A binder for this site on the putative pre-16S rRNA nuclease of Orientia tsutsugamushi faces a mixed surface. Nonpolar side chains on strands, helices and loops lie close to charged ones, and covering the former risks taking water away from the latter. The starting design is a 63-residue minibinder that presents two helices and their connecting loop to this surface. All structures here are computed models, and all binding outcomes are predictions drawn from them.

Target sequence: MIINSIIEFLQAADIKKQILGIDFGEKKVGVAISNIEHTVAMPLQTIFATNQDRINKIQEIAVAYNIGAIVIGLPFKLDGTETSQTHRVKDFANKLANKLLLPIFLCDERLTSKAANNLLKMGNIKRKVRNAIDDRVAASIILEGTLKRMQNSKSYF

Starting design: DDDEKFKKILKKFKKRFEKYKKPFIEFFKNNGKFKNEDEYFEMFFAFLIYLLVIVIKEFLEEQ

Predicted complex (target, then binder):
């Protein structure tokens, strides 16, 4: 079930279960996880699979960590227009939703992804290690932003 | 100036680190994900970079 509204996502997410954050890439998928209270995001792992195995691995993670909702970053151009990567992420999200039967929120990545990329380009670490760290960090940032929006929506009342 | 900006960033980083320290430690203890020292350090560095990015983002949004 793909959800585009933060209020609908807040209502659909099981309050007794953790939330996954996902930064989708063609070569790698970054994964982050929330605590049960939905107040903090933490980097979890990077999935290097480029085939159907990535959906299966996310399903395994969802069962292992008792996941009740998923956030996926949705990349756009700065002016808000879609790219081929936007469409790939939507296709991935649809496949995941069909397999897991969990609420999935698509989160706009524009400012968050740029900041994460700039910071991760700093330093003298090997490209392969840097790329793995980047993906988990990006996923954590996506999830954190969504958790903040959920908290702010609760304070309306 | 730059010294005051750096000082504010450090304060925010320390506050975020303290907020996340206990949940982070409990997650690692409970889940057994680390098989070796390299995997542990990579996840720890990812955690530090993540906190730094959040702090900088919040600082820029407040300006």
């Amino acid at each position: 079930m793909i959800i585009n509204s933060i209020i609908e996502f807040l209502q659909a997410a099981d309050i007794k279960k953790q939330i996954l954050g996902i930064d989708f890439g063609e070569k790698k998928v970054g994964v982050a996880i929330s605590n049960i209270e939905h107040t903090v995001a933490m980097p979890l792992q990077t999935i290097f699979a480029t085939n159907q195995d990535r959906i299966n691995k996310i399903q395994e993670i969802a069962v292992a960590y008792n996941i009740g909702a998923i956030v996926i970053g949705l990349p756009f151009k700065l002016d808000g227009t879609e790219t081929s990567q936007t469409h790939r992420v939507k296709d991935f999200a649809n496949k995941l939703a069909n397999k897991l039967l969990l609420p999935i929120f698509l989160c706009d990545e524009r400012l968050t992804s740029k900041a994460a990329n700039n910071l991760l380009k700093m330093g003298n670490i090997k490209r392969k290690v840097r790329n793995a760290i980047d993906d988990r960090v990006a996923a954590s940032i996506i999830l954190e932003g969504t958790l903040k929006r959920m908290q702010n929506s609760k304070s309306y009342f | 100036d730059d010294d005051e900006k750096f000082k504010k960033i450090l304060k925010k980083f320390k506050k975020r680190f303290e907020k996340y320290k206990k949940p982070f430690i409990e997650f690692f203890k409970n889940n057994g994900k680390f098989k070796n020292e390299d995997e542990y350090f990579e996840m720890f560095f990812a955690f530090l970079i993540y906190l730094l990015v959040i702090v900088i983002k919040e600082f820029l949004e407040e300006q």

Each design modifies the incumbent, the best binder so far, and is compared with it. Substituted residues always belong to the binder.

## Design 1

Isoleucine is put in place of Pro23, which touches target Val40, and phenylalanine in place of Tyr50, which lies against target Pro43, Val137, Ser140 and Ile141 and hydrogen-bonds to Glu144. The pair is predicted to strengthen binding, and this design becomes the incumbent.

The binder shifts on the target. Ile23 keeps the Val40 contact, while Phe50 gives up the hydrogen bond and sits among target Ala41, Ser140, Ile141 and Glu144. Removing a proline may steady the first helix, and the pocket may suit a ring without a hydroxyl, but the two effects cannot be separated.

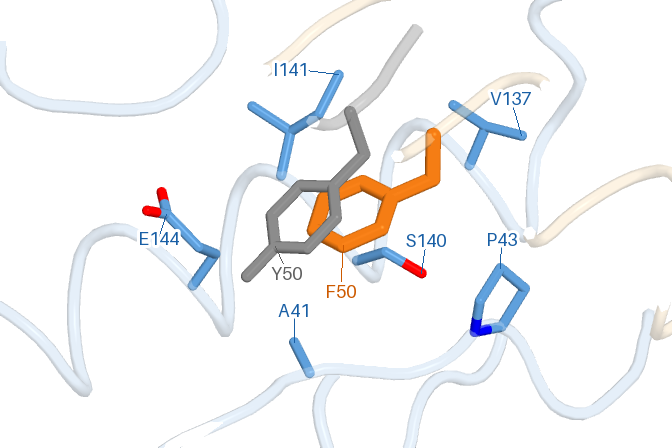
Phenylalanine in place of Tyr50 near target Ala41, Ser140, Ile141 and Glu144, with the old side chain gray, the new one orange and target residues blue. Throughout, dashed lines are the polar contacts of just the one model drawn; the description keeps to bonds found in a majority of the models.

## Design 2

This design has leucine in place of Phe27, glutamate in place of Lys35 and tyrosine in place of Phe47. Phe27 spans target Ile33, Met42, Leu44 and Tyr65, Lys35 grazes Leu44, and Phe47 rests on Pro43. Predicted binding strength falls, so the incumbent stays.

Leu27 reaches only target Met42 and Tyr65, Glu35 has no lasting partner, and Tyr47 only skims Pro43. Thinner nonpolar packing probably outweighs a new salt bridge from binder Glu61 to target Lys148.

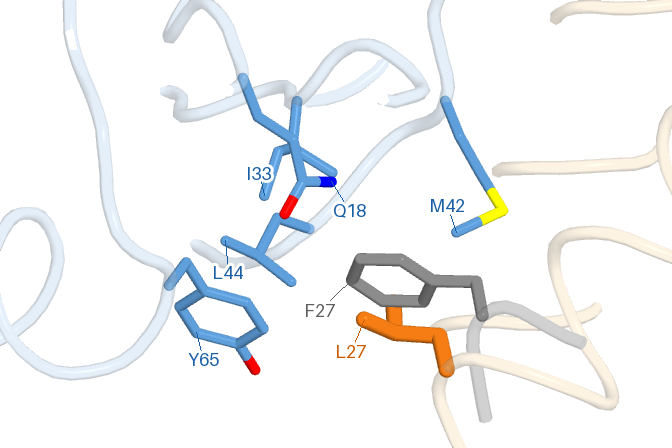
Leucine in place of Phe27, with target Ile33, Met42, Leu44 and Tyr65.

## Design 3

Proline goes in place of Gly32, a loop residue with no stable target contact, and leucine in place of Ala46, which touches target Pro43 and Arg136. The modeled complex appears more stable than the incumbent's, and both substitutions are kept.

Leu46 holds both contacts and extends to target Val137, plausibly filling space that alanine leaves empty. Pro32 stays clear of the target but may stiffen the loop.

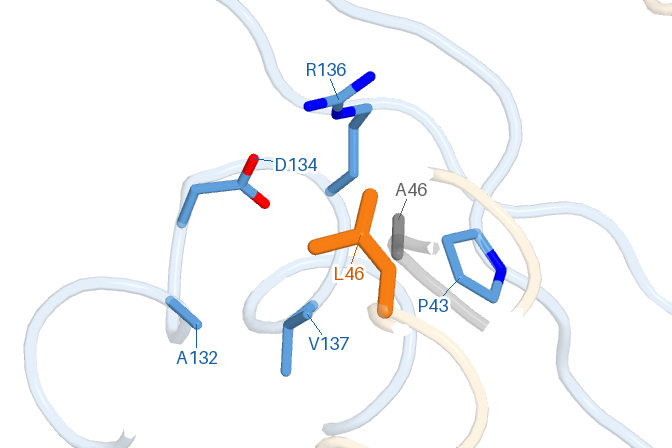
Leucine in place of Ala46, with target Pro43, Arg136 and Val137.

## Design 4

Tyrosine is introduced in place of Phe24, Ile54 and Glu61. Phe24 brushes target Met42, Ile54 lies against target Glu144, and Glu61 has no consistent partner. Predicted binding moves sharply downward, and the design is discarded.

The model cannot place this binder reliably, so no contacts explain the loss. Crowding at position 54 or a buried hydroxyl at 24 is conceivable.

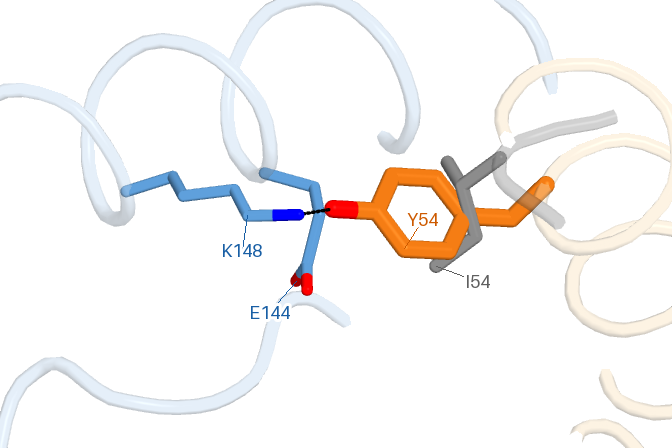
Tyrosine in place of Ile54, with target Glu144 and Lys148.

## Design 5

The sole substitution is leucine in place of Ile54, the residue lying against target Glu144. Relative to the incumbent, the computed result is worse, and isoleucine is retained.

Leu54 touches the same glutamate. Elsewhere, binder Asn31 gains contact with target Tyr65 and binder Glu58 moves away from the like charge of Glu144. Neither looks harmful, so the contacts leave the decline unexplained.

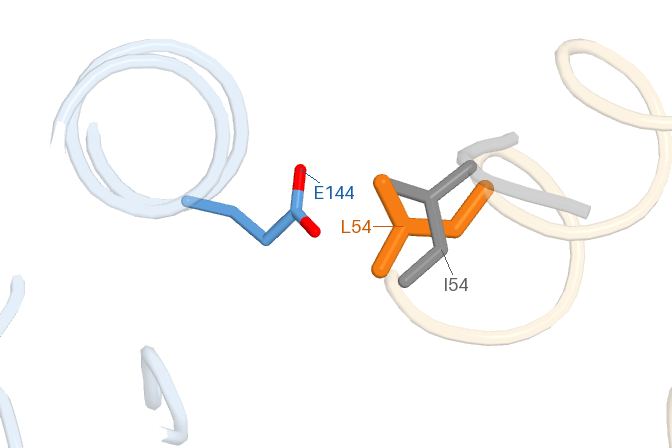
Leucine in place of Ile54, with target Glu144.

## Design 6

Methionine is tried in place of Ile23, now touching target Met42, and phenylalanine in place of Leu46, which meets target Pro43, Arg136 and Val137. Together they are expected to weaken binding, and neither is kept.

Met23 touches target Val40 instead, and Phe46 trades Val137 for Asp134. Binder Phe28 and Phe34 also lose contact with target Met42 and Leu44, respectively. A rigid ring may fit this recess less well than leucine, although the methionine could share responsibility.

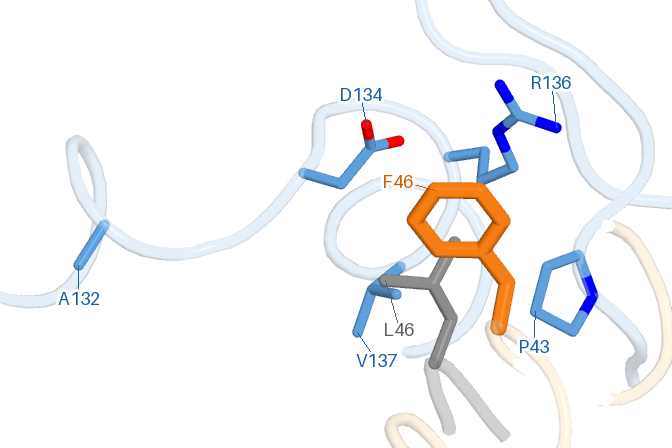
Phenylalanine in place of Leu46, with target Pro43, Asp134, Arg136 and Val137.

## Design 7

This design carries tyrosine in place of Phe27, lysine in place of Leu46 and leucine in place of Phe50. The original residues cover the target's Met42 and Tyr65 patch, its Pro43 and Val137 recess, and its Ala41 and Ile141 pocket, respectively. Predicted binding strength drops steeply, leaving the incumbent unchanged.

No dependable binding geometry emerges. Lysine would bring a positive charge near target Arg136, but with three well-packed residues changed at once, the cause is uncertain.

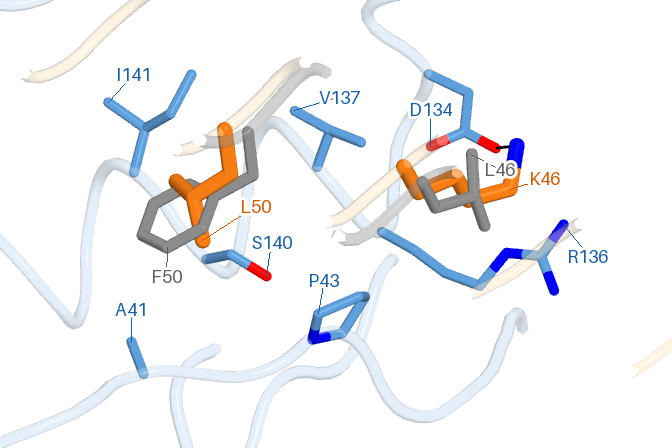
Lysine in place of Leu46 and leucine in place of Phe50, with target Ala41, Pro43, Arg136, Val137 and Ile141.

## Design 8

Leucine is put in place of Tyr20, which rests on target Val40, and asparagine in place of Met43, which covers target Pro43 and Leu44. The modeled complex appears less stable than the incumbent's and is set aside.

Leu20 hardly reaches Val40. Asn43 hydrogen-bonds to target Arg136 and to the backbone of Pro43 and Leu44. Such bonds replace bonds to water and may not repay the lost packing, though the loss could equally come from position 20.

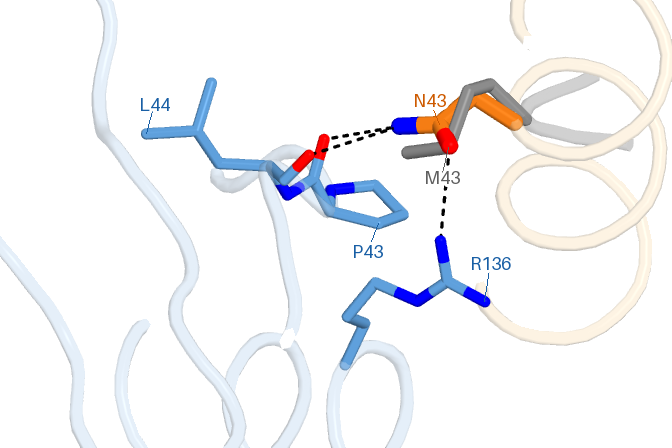
Asparagine in place of Met43, with target Pro43, Leu44 and Arg136.

## Design 9

Four substitutions come together: lysine in place of Glu18, leucine in place of Lys33, lysine in place of Phe41 and serine in place of Val55. Only Lys33 has a steady target contact, a hydrogen bond to Gln45. The predicted direction of binding is upward, and all four pass into the incumbent.

Leu33 settles against target Tyr65, as do binder Asn31 and Pro32. A loop gathered around this ring is a plausible source of the gain, but the other three substitutions, still away from the target, could act through the binder's fold or charge.

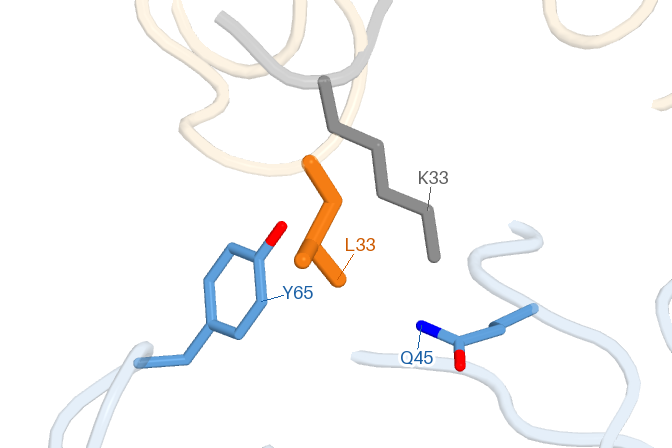
Leucine in place of Lys33, with target Gln45 and Tyr65.

## Design 10

This design has tyrosine in place of Phe34, proline in place of Glu42, glycine in place of Leu46 and glutamine in place of Phe50. Phe34 touches target Leu44, Glu42 forms a salt bridge with target Arg136, and Leu46 and Phe50 fill their sites beside target Val137 and Ile141. Against the incumbent, predicted binding is worse, and nothing is carried forward.

Tyr34 turns to target Gln45, the salt bridge disappears, and Gly46 makes only glancing contact. Gln50 hydrogen-bonds to the backbone of target Ala41 and touches Ser140 but leaves Ile141. Lost packing probably matters, and proline and glycine may also destabilize the second helix.

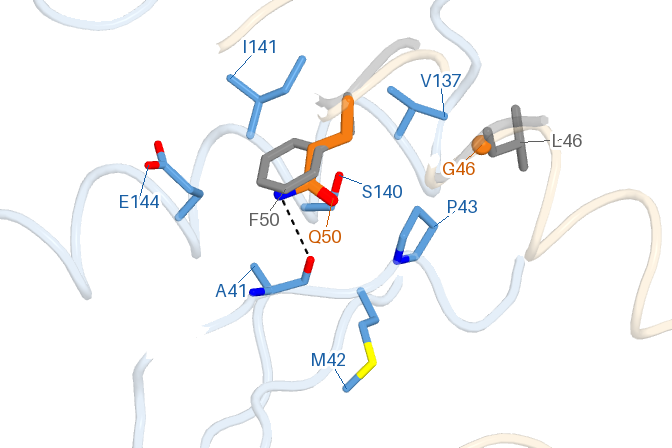
Glutamine in place of Phe50 and glycine in place of Leu46, with target Ala41, Pro43, Val137, Ser140 and Ile141.

## Design 11

Phenylalanine goes in place of Tyr20, asparagine in place of Met43 and isoleucine in place of Val53. Tyr20 touches target Val40 and hydrogen-bonds to the Thr39 backbone, Met43 covers target Pro43 and Leu44, and Val53 meets target Ile133 and Ile141. The set is predicted to leave binding about as it is, so the incumbent stands.

Phe20 keeps Val40 without the hydrogen bond, Asn43 sits only loosely against the target, and Ile53 adds target Val129. Small gains and losses may cancel.

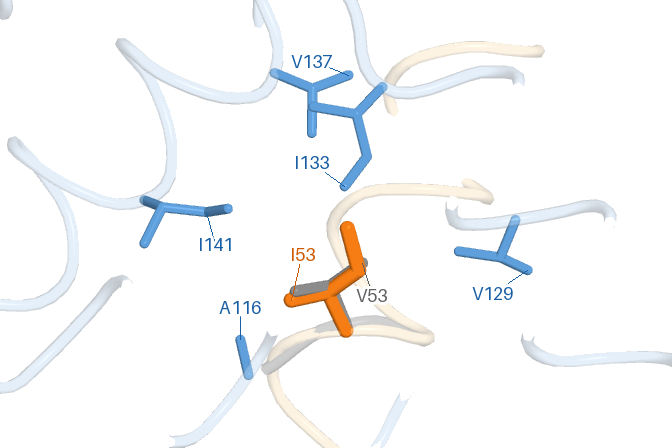
Isoleucine in place of Val53, with target Val129, Ile133 and Ile141.

## Design 12

Tyrosine is put in place of Phe17, which has no regular target partner, and leucine in place of both Met43, on target Pro43 and Leu44, and Ile54, on target Glu144. Predicted binding strength grows, making this the incumbent.

Tyr17 remains off the interface, Leu43 touches Leu44, and Leu54 still meets Glu144. No added contact accounts for the gain. Since Leu54 alone was unfavorable in design 5, the benefit more likely comes from position 17 or 43, or from the changed background.

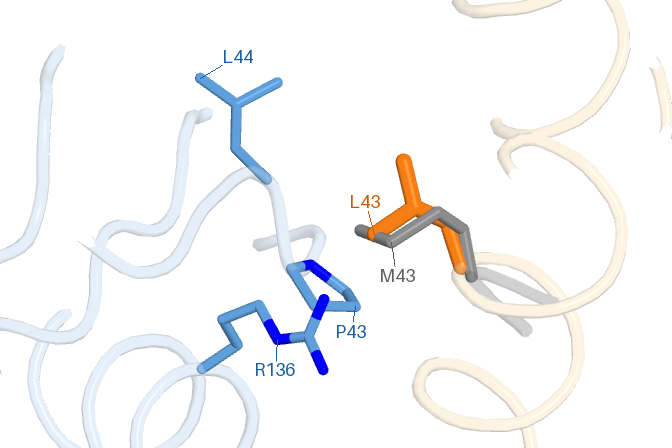
Leucine in place of Met43, with target Pro43, Leu44 and Arg136.

## Design 13

Histidine is tried in place of Asn31, which both lies against target Tyr65 and hydrogen-bonds to it. The modeled complex appears about as stable as the incumbent's, and asparagine stays.

His31 keeps the packing but loses the hydrogen bond. Contact between the rings may compensate, as may a new contact from binder Phe6 to target Ile125.

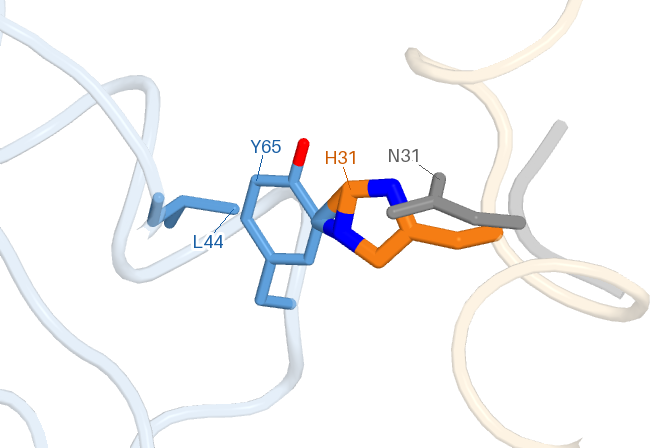
Histidine in place of Asn31, with target Leu44 and Tyr65.

## Design 14

Phenylalanine goes in place of Leu33, on target Tyr65, and tyrosine in place of Ile49, which touches target Ala132, Ile133 and Val137. The predicted trend in binding is steeply downward, and both are dropped.

Phe33 adds target Ala64, but Tyr49 retains only Val137. Binder Leu52 and Val53 also lose target Val129 and Ile133, respectively, suggesting that the bulky tyrosine pries this part of the helix away.

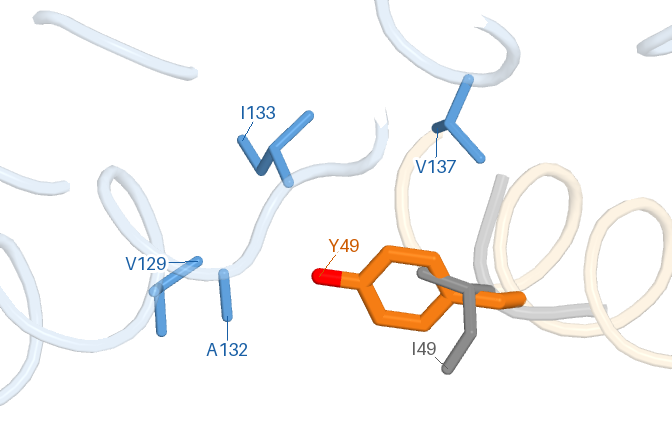
Tyrosine in place of Ile49, with target Val129, Ala132, Ile133 and Val137.

## Design 15

Glutamine is put in place of Tyr20, on target Val40, and tyrosine in place of Leu60, which grazes target Leu119. Computed binding is roughly equivalent to that of the incumbent, which remains.

Gln20 still touches Val40, and Tyr60 lies against target Asn118 and Met122. Both positions may be tolerant, or their effects may offset each other.

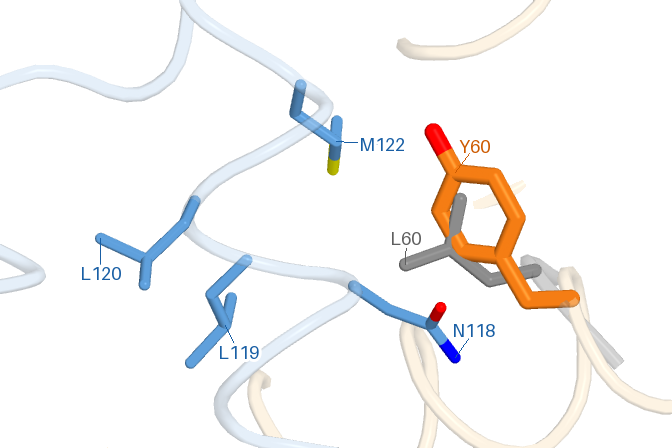
Tyrosine in place of Leu60, with target Asn118, Leu119 and Met122.

## Design 16

Leucine is introduced in place of both Tyr20, on target Val40, and Phe27, on target Ile33, Met42 and Tyr65. The combination is predicted to weaken binding greatly and is not adopted.

Leu20 keeps its contact, but Leu27 reaches only Met42, and binder Phe47 loses target Val40 and Pro43. As in design 2, leucine seems too small to span the patch under position 27. Leu20 has also appeared in an earlier losing design and may contribute.

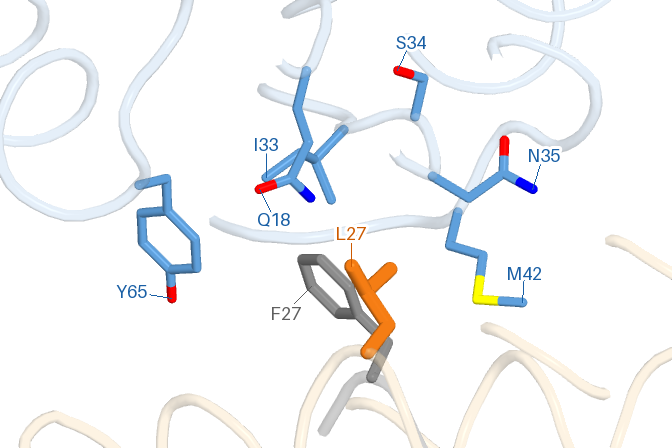
Leucine in place of Phe27, with target Ile33, Met42 and Tyr65.

## Design 17

Aspartate goes in place of Asn31, the loop residue that touches and hydrogen-bonds to target Tyr65. Predicted binding strength rises, and the substitution is kept.

Asp31 preserves both interactions. Binder Lys35 now also hydrogen-bonds to Tyr65 and binder Leu33 reaches target Ala64, while binder Phe28 leaves target Met42. A carboxylate may accept the tyrosine's hydrogen bond more strongly than an amide does, and may help organize the loop.

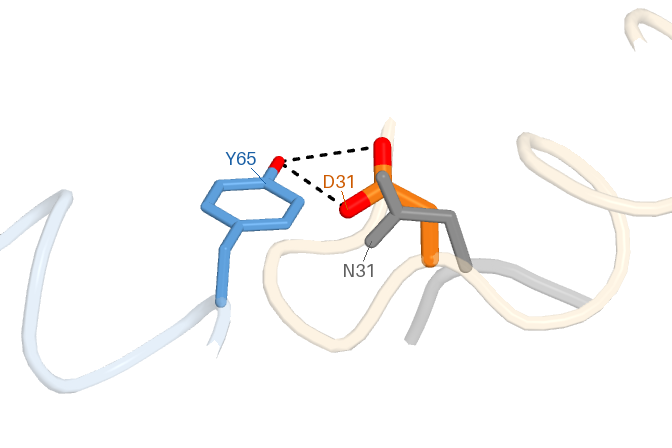
Aspartate in place of Asn31, with target Tyr65.

## What the target wants

Design 17 is the best overall. It is predicted to bind far better than the starting design, and its interface is modeled with confidence.

Final design: DDDEKFKKILKKFKKRYKKYKKIFIEFFKNDPLFKNEDEYKELFFLFLIFLLVLSIKEFLEEQ

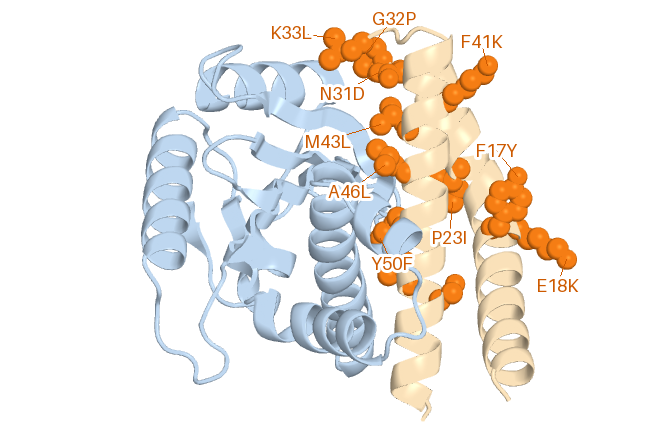
The final complex, with the target pale blue, the binder pale orange and side chains that differ from the start as orange spheres.

The predictions favor a broad nonpolar face with a few polar contacts, although most positions were tested only in combination. On the binder's first helix, they favor phenylalanine at 27 to span target Ile33, Met42 and Tyr65, supported by Ile23 and Phe24. On the second helix, they favor leucine at 46 between target Pro43 and Val137, a compact aliphatic residue at 49 against Ala132 and Val137, and phenylalanine at 50 beside Ala41 and Ile141. Binder Leu43 and Phe47 extend this face, and binder Glu42 pairs with target Arg136.

In the loop, the models favor surrounding target Tyr65 with a hydrogen-bond acceptor at 31 and nonpolar residues at 32 and 33. Aspartate at 31 is the only predicted gain traced to a single substitution. Binder positions 20 and 60 appear more permissive, though both designs with leucine at 20 fared worse.

The predictions argue against shrinking Phe27, placing a bulky ring at 46 or 49, or trading the packing at 46 and 50 for charged, polar or very small residues. In these models, new hydrogen bonds alone are no sign of tighter binding when nonpolar contact is lost along the way.